# Side-chain recognition between a minibinder and YkuJ

The target is YkuJ from *Leuconostoc*.

Target sequence: MSPKKKQDTSNLKQILSRLRAMIDSNDNQYQTRRFDAFGIEAVSVDYDQLTGVWTVHEHREVRQFQFDDIDLVAIEIYDVLHDLRLIF

Starting minibinder sequence: DEPERRFRAFMRRQFDIALRLVRELFAMFGAEPPSEAEFRREYEAATDAAAGRVRTDVESRRAYLAFLRRILERAN

In silico complex, binder last:
């Protein structure tokens, strides 16, 4: 729970902002970011700038999905993190 | 068969989250989202359309995401 709210900013908006930053980093073909909750690395996301393909690694579920659409990546990350919040 | 029952249970669990995410994304696009009634009708139709062929949990999530992709393309 965030102690400070300036605007109704959802976790989805924050996730999308971080993903867009990965696209804007033009010097590296491969970008990786972690999405943690409760001190746990729940999700990591790889982006291949040459192909435009995202890979979402879901560590607790031990599975991965590939996407070519940033909005779907954000939805998947949101879903995994939201499910984790339901446990804690 | 029993994979179909698991897929339908998964889709039922995902409904509220899916509706919330669609509403948030349409708002970010500056577009009017479908009503809950319209969304539910389309969601259930997509569930029915996929239920006979989905065999695994991975396939269930892919069918769910494919539906969301189609809905979100309307906002663009």
């Amino acid at each position: 729970m965030s102690p400070k709210k300036k605007q109704d900013t959802s976790n989805l908006k924050q996730i999308l902002s971080r993903l867009r930053a990965m696209i804007d980093s033009n010097d590296n073909q491969y970008q990786t970011r972690r999405f943690d909750a409760f001190g746990i690395e729940a999700v990591s996301v790889d982006y291949d700038q040459l192909t435009g393909v995202w890979t979402v690694h879901e560590h607790r579920e031990v599975r991965q999905f590939q996407f070519d659409d940033i909005d779907l990546v954000a939805i998947e990350i949101y879903d995994v993190l939201h499910d984790l919040r339901l446990i804690f | 068969d029993e994979p179909e029952r698991r897929f339908r249970a998964f889709m039922r669990r995902q409904f509220d989250i899916a509706l919330r995410l669609v509403r948030e994304l349409f708002a970010m696009f500056g577009a009017e989202p479908p009503s809950e009634a319209e969304f539910r009708r389309e969601y259930e139709a997509a569930t029915d359309a996929a239920a006979g062929r989905v065999r695994t949990d991975v396939e269930s999530r892919r069918a769910y995401l494919a539906f969301l992709r189609r809905i979100l393309e309307r906002a663009n």

All structures and binding effects described here are computed predictions, not measurements.

## R20F

The R20F change seems to help predicted binding a great deal. In the binder's first helix, Arg20 only grazes the target's Tyr78 and His82, whereas Phe20 rests against the target's Asp8. A flat, uncharged ring may suit this surface better than a flexible, charged chain that is costly to strip of water. The mutation is carried forward.

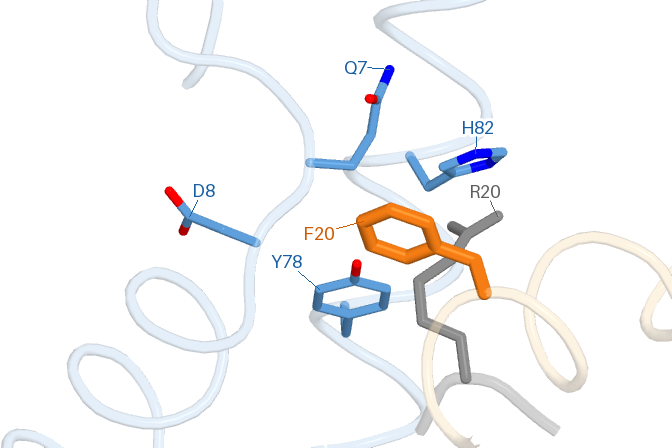
R20F, with the old side chain in gray, the new one in orange, and target residues Gln7, Asp8, Tyr78 and His82 in blue. These views use one predicted model apiece and draw its polar contacts as dashes; only those that persist from model to model count as bonds in the text.

## L25S

As far as predicted binding goes, L25S is detrimental. Neither leucine nor serine at this first-helix position holds a steady contact with the target, so direct contacts do not explain the decline. The binder's Leu21 does lose its packing against the target's Tyr78, suggesting that Leu25 helps position its neighbors. Leucine stays.

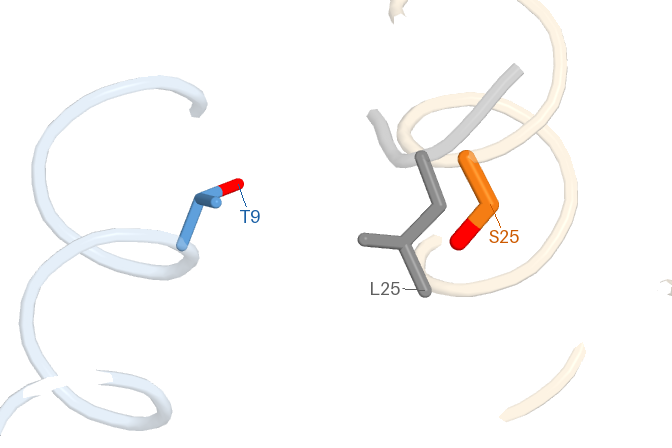
L25S, shown with target residue Thr9.

## L65H

Introduce L65H and what you get is an improvement in predicted binding. Leu65, in the binder's third helix, lies against the target's Asp71 and Leu72. His65 instead meets the target's Phe65 and Phe67 and hydrogen-bonds to its Glu76. The binder's Arg61 also gains packing against the target's Arg63 and Glu76, and binder Tyr64 gains a hydrogen bond to target Asp79.

A polar residue may be more comfortable than leucine among these acidic groups, allowing the helix to settle differently. This becomes the best design so far.

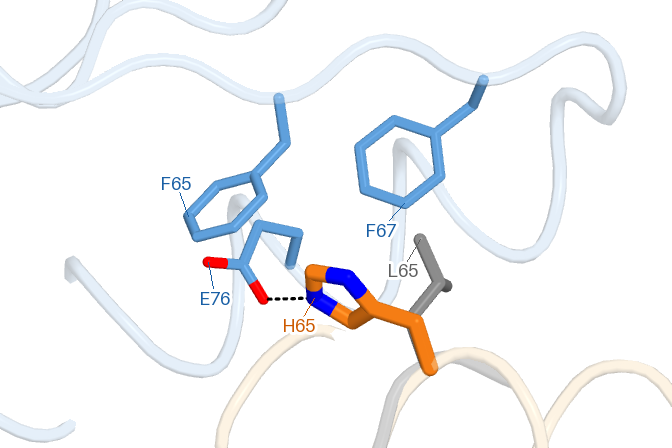
L65H, with the old binder laid onto the new pose beside target residues Phe65, Phe67 and Glu76.

## L21Y, M28V and L68N

One would expect this variant, compared with the best design so far, to bind much more weakly. The binder's Leu21 nestles among the target's Leu12, Ile75 and Tyr78; tyrosine gives up Leu12 while hydrogen-bonding to target Asp79. Val28 loses the methionine's contacts with target Leu12, Lys13 and Leu16, and Asn68 only skims target Ile75, which leucine covered.

New hydrogen bonds apparently cannot repay so much lost hydrophobic packing, although no single mutation can be blamed. None is kept.

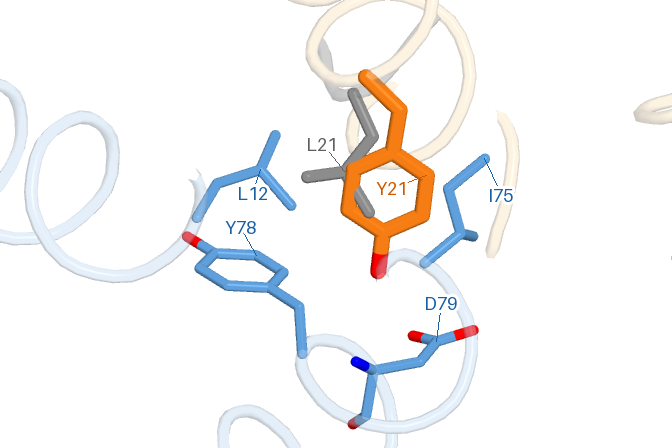
L21Y, shown with target residues Leu12, Ile75, Tyr78 and Asp79.

## E24Y, R61I and R69N

Together, these changes seem to hurt predicted binding severely. Beforehand, the binder's Glu24 hydrogen-bonds to target Thr9, while its Arg61 and Arg69 form salt bridges with target Glu76 and Asp68, respectively. The variant cannot be placed reliably on the target, so its contacts are unknown. Removing positive charge opposite an acidic surface is one plausible cause, and the design is set aside.

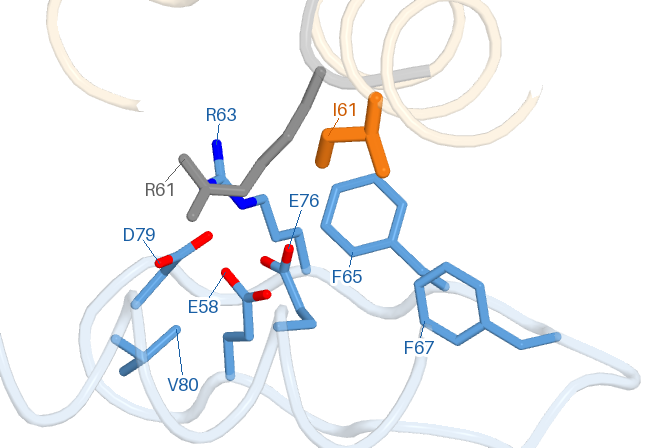
R61I, shown with target residues including Arg63, Phe65, Glu76 and Asp79.

## I17T

For predicted binding, I17T is neutral. Ile17, in the binder's first helix, touches the target's Tyr78 and His82, and threonine retains only the Tyr78 contact. A smaller side chain with similar branching appears sufficient here. The best design so far is unchanged.

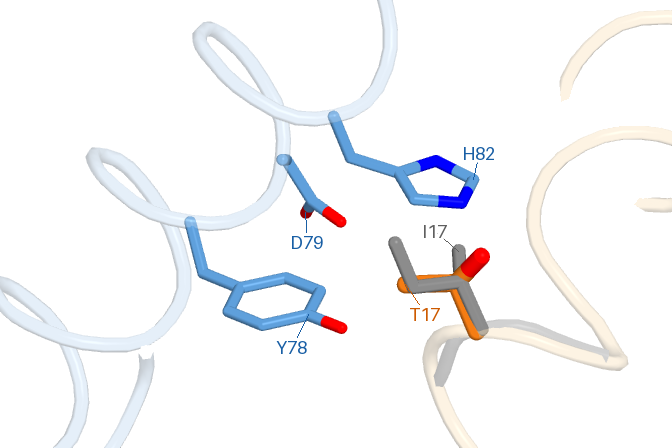
I17T, shown with target residues Tyr78, Asp79 and His82.

## I17T, L21H and E44D

Introduce I17T, L21H and E44D and the result is no real shift in predicted binding. The binder's His21 keeps contact with target Ile75 and Tyr78, loses Leu12, and hydrogen-bonds to Asp79. Binder Thr17 scarcely reaches the target, and position 44, in the second helix, makes no lasting contact with either side chain.

Elsewhere, the binder's Phe20 shifts from target Asp8 to Tyr78, and its Glu24 and Tyr64 lose their hydrogen bonds to the target. Gains and losses may cancel, and the design is not adopted.

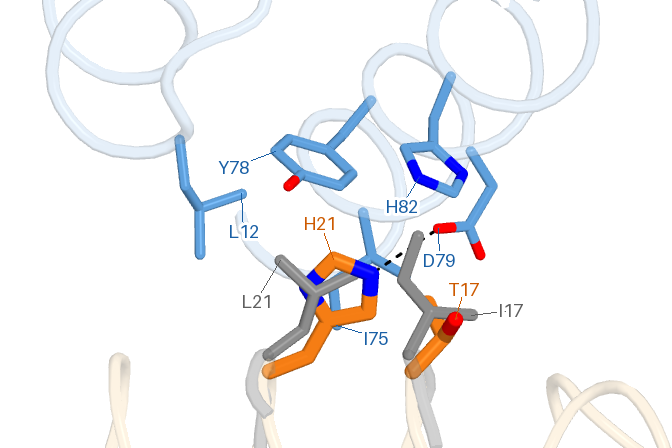
L21H and I17T, shown with target residues Leu12, Ile75, Tyr78, Asp79 and His82.

## I17T, F29K and L68M

One would expect this variant to bind more tightly than the best design so far. The binder's Phe29 lies against the target's Asp71, and Lys29 turns that pairing into a salt bridge. Met68 covers target Ile75 as leucine did, while Thr17 keeps target Tyr78 and lets go of His82. Binder Phe20 adds packing against target Tyr78, and binder Glu24 against target Thr9 and Leu12.

Replacing a nonpolar ring beside a carboxylate makes chemical sense, and I17T alone is neutral, but the gain cannot be assigned to any one mutation. All three are carried forward.

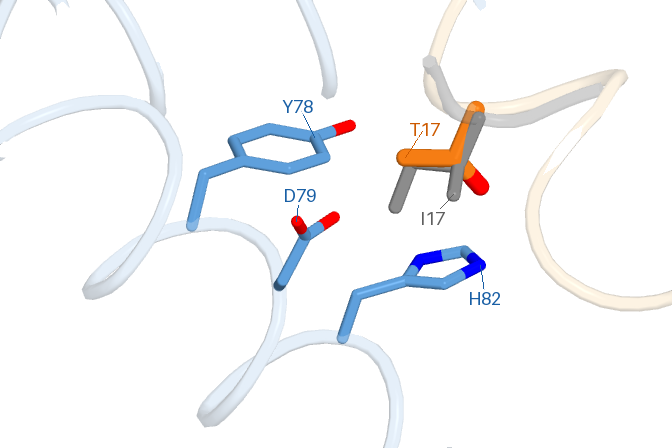
I17T, shown with target residues Tyr78, Asp79 and His82.

## H65S

The H65S change seems to do little to predicted binding. Serine gives up the histidine's packing against target Phe65 and Phe67 and its hydrogen bond to Glu76. Meanwhile, the target's Asp79 trades a hydrogen bond from binder Tyr64 for a salt bridge with binder Arg61.

That bridge may compensate, or the earlier gain from L65H may owe more to replacing leucine with a polar residue than to the ring itself. His65 stays.

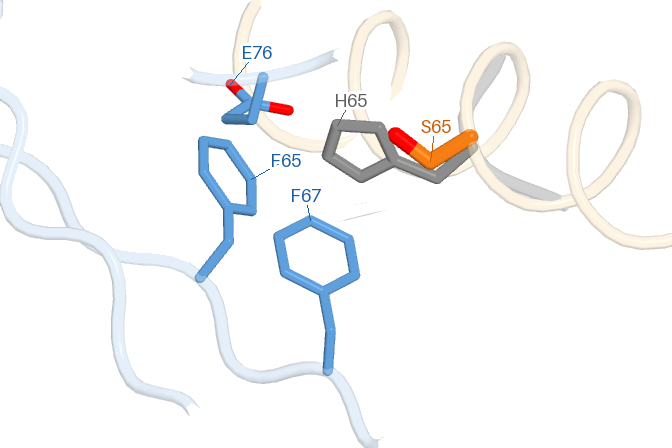
H65S, shown with target residues Phe65, Phe67 and Glu76.

## T17H, L25W and H65V

As far as predicted binding goes, this combination is strongly detrimental. In the best design so far, Leu25 now fits against the target's Leu12, Asp71 and Ile75, Thr17 touches target Tyr78, and His65 hydrogen-bonds to target Glu76.

No dependable bound arrangement emerges for the variant. Tryptophan may be too large for the space at position 25, and valine returns a nonpolar group to position 65, but the effects cannot be separated. All three mutations are dropped.

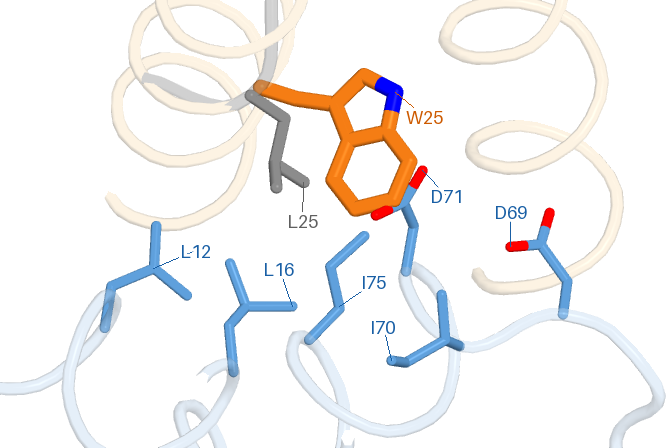
L25W, with the variant laid onto the earlier design's pose beside target residues including Leu12, Leu16, Asp71 and Ile75.

## V58A

Introduce V58A and what you get is essentially the same predicted binding. Val58, in the binder's third helix, leans on the target's Phe65, which alanine hardly reaches. The contact appears dispensable, perhaps because the binder's Arg61, Arg62 and His65 also cover that ring. Valine is retained.

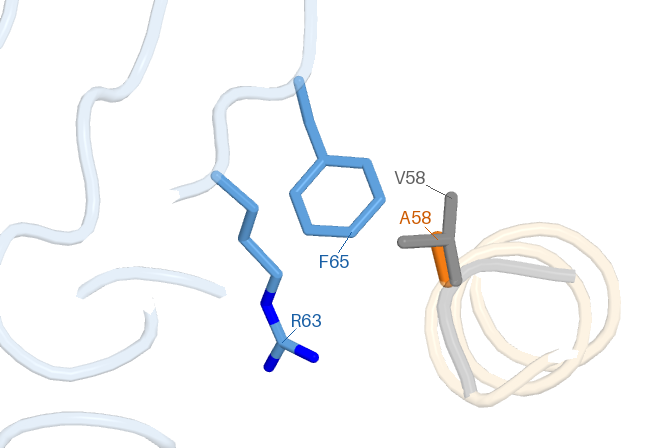
V58A, shown with target residues Arg63 and Phe65.

## R13E, L21A and K29R

Compared with the best design so far, this variant is expected to bind more weakly. Binder position 13 has no stable target contact before or after, and Arg29 preserves the salt bridge to target Asp71. Ala21, however, keeps only target Ile75, losing Leu12 and Tyr78. The binder's Met28 and Met68 also lose their respective contacts with target Leu12 and Ile75.

A thinner hydrophobic center is the likeliest explanation, though L21A is not tested alone. The design is set aside.

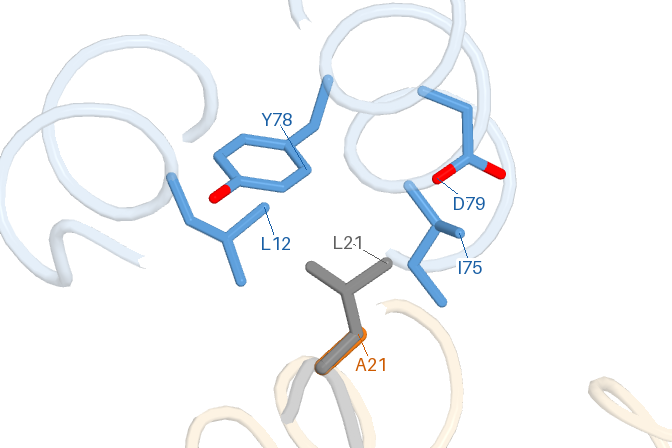
L21A, shown with target residues Leu12, Ile75, Tyr78 and Asp79.

## K29N

The K29N change seems to leave predicted binding about where it is. The binder's Lys29 forms a salt bridge with the target's Asp71, whereas the shorter, neutral asparagine only brushes it. The bridge therefore appears unnecessary; if position 29 contributes to the earlier gain, removing phenylalanine may matter more than adding charge. Lys29 stays.

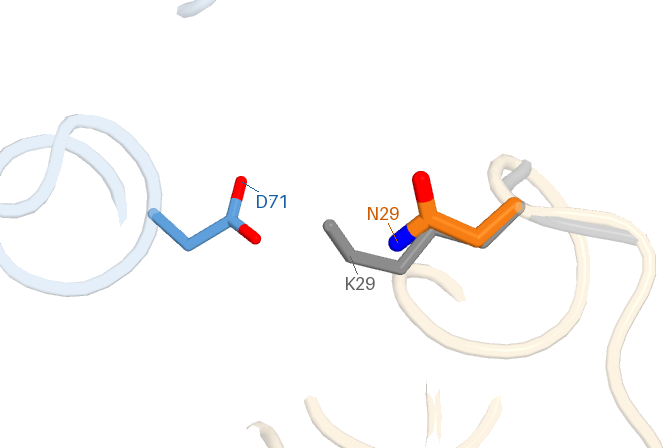
K29N, shown with target residue Asp71.

## M28Q

In terms of predicted binding, M28Q is neutral. Met28, in the binder's first helix, spans the target's Leu12, Lys13 and Leu16, while glutamine holds only Leu16. Its similar length and unbranched stem may preserve enough packing despite the polar tip. Methionine is retained.

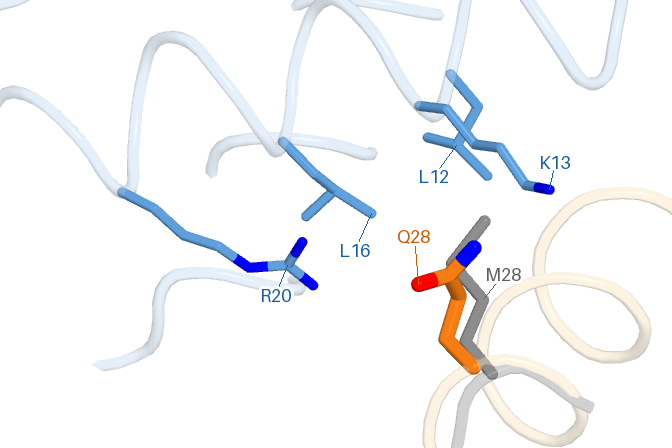
M28Q, shown with target residues Leu12, Lys13, Leu16 and Arg20.

## D57P, E59S and R62V

Make these three mutations in the third helix and predicted binding hardly moves. Binder positions 57 and 59 have no persistent target contact in either form, and Val62 loses most of the arginine's contact with target Phe65. The target's Asp79 again exchanges its hydrogen bond from binder Tyr64 for a salt bridge with binder Arg61. These positions appear tolerant, but the mutations are not carried forward.

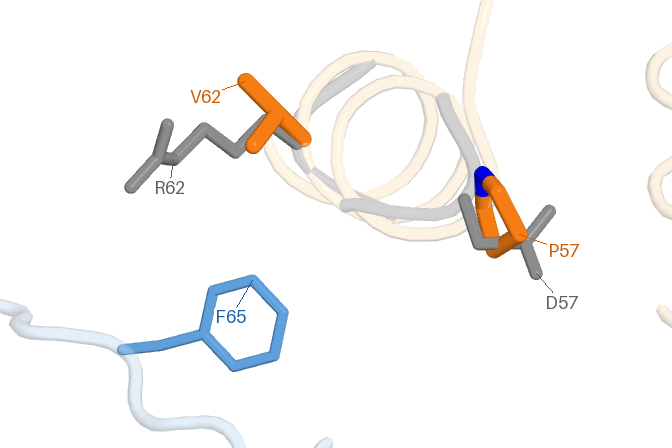
R62V and D57P, shown with target residue Phe65.

## T56S, D57P and R69K

One would expect this variant to bind more weakly than the best design so far. The binder's Lys69 still touches target Leu72, but its salt bridge is with target Asp69 instead of Asp68. Ser56, in a binder loop, makes no steady contact, and Pro57 just grazes target Arg63.

Elsewhere, binder Gln14 loses its hydrogen bond to target Asp79, and binder Arg61 loses packing against target Arg63 and Glu76 while gaining a bridge to Asp79. The cost may lie in this wider rearrangement, with no one mutation clearly responsible. None is kept.

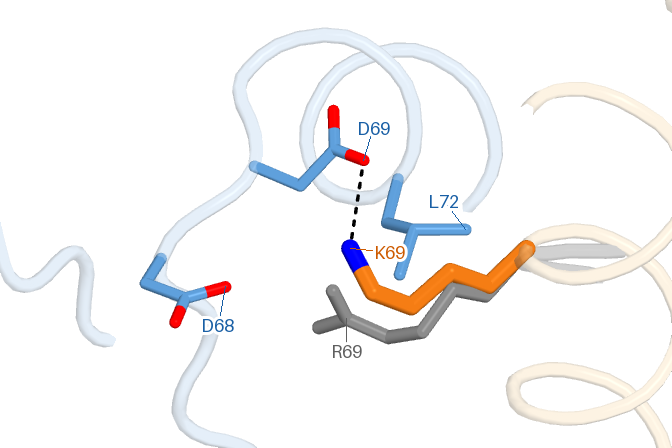
R69K, shown with target residues Asp68, Asp69 and Leu72.

## R69N

The R69N change seems to make little difference to predicted binding. The binder's Asn69 keeps contact with the target's Leu72 but loses the salt bridge to Asp68, which thus appears optional. By inference, the severe decline with E24Y, R61I and R69N more probably involves position 24 or 61, although the surrounding sequence differs between the two comparisons. Arg69 stays.

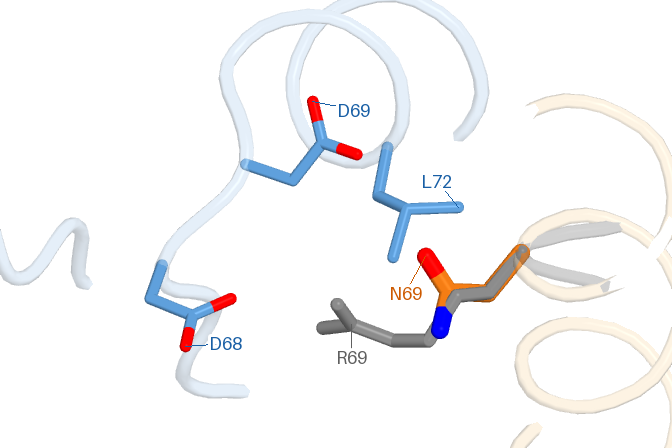
R69N, shown with target residues Asp68, Asp69 and Leu72.

## The best design overall

The best design carries I17T, R20F, F29K, L65H and L68M, and is predicted to bind far better than the starting sequence, with a confidently modelled interface.

Final sequence: DEPERRFRAFMRRQFDTALFLVRELFAMKGAEPPSEAEFRREYEAATDAAAGRVRTDVESRRAYHAFMRRILERAN

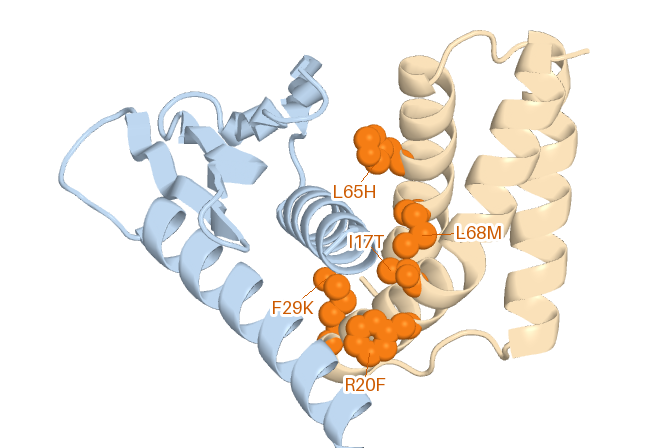
The whole final complex, with the target in pale blue, the binder in pale orange, and side chains that differ from the start as orange spheres.

## What YkuJ wants from a binder

The predictions favor a hydrophobic center laid over the target's Leu12, Ile75 and Tyr78. On the binder, this means phenylalanine rather than arginine at position 20, leucines at 21 and 25, and methionine or leucine at 68. Histidine at 21 is tolerated in one combination, and position 28 accepts methionine or glutamine, both long enough to reach target Leu16.

Around that center, the predictions favor polar side chains facing the target's acidic Asp71, Glu76 and Asp79. These include lysine or asparagine at binder position 29, histidine or serine at 65, and probably arginine at 61. The binder's Glu24, which meets target Thr9, is also prudent to keep. The salt bridges from binder positions 29 and 69 are individually dispensable, and positions 17, 58 and 62 accept smaller residues.

The predictions disfavor serine at binder position 25. With less certainty, because the mutations come in groups, they also argue against tryptophan at 25, alanine or tyrosine at 21, short side chains at 28 and 68, and large hydrophobic replacements for the charged residues at 24 and 61.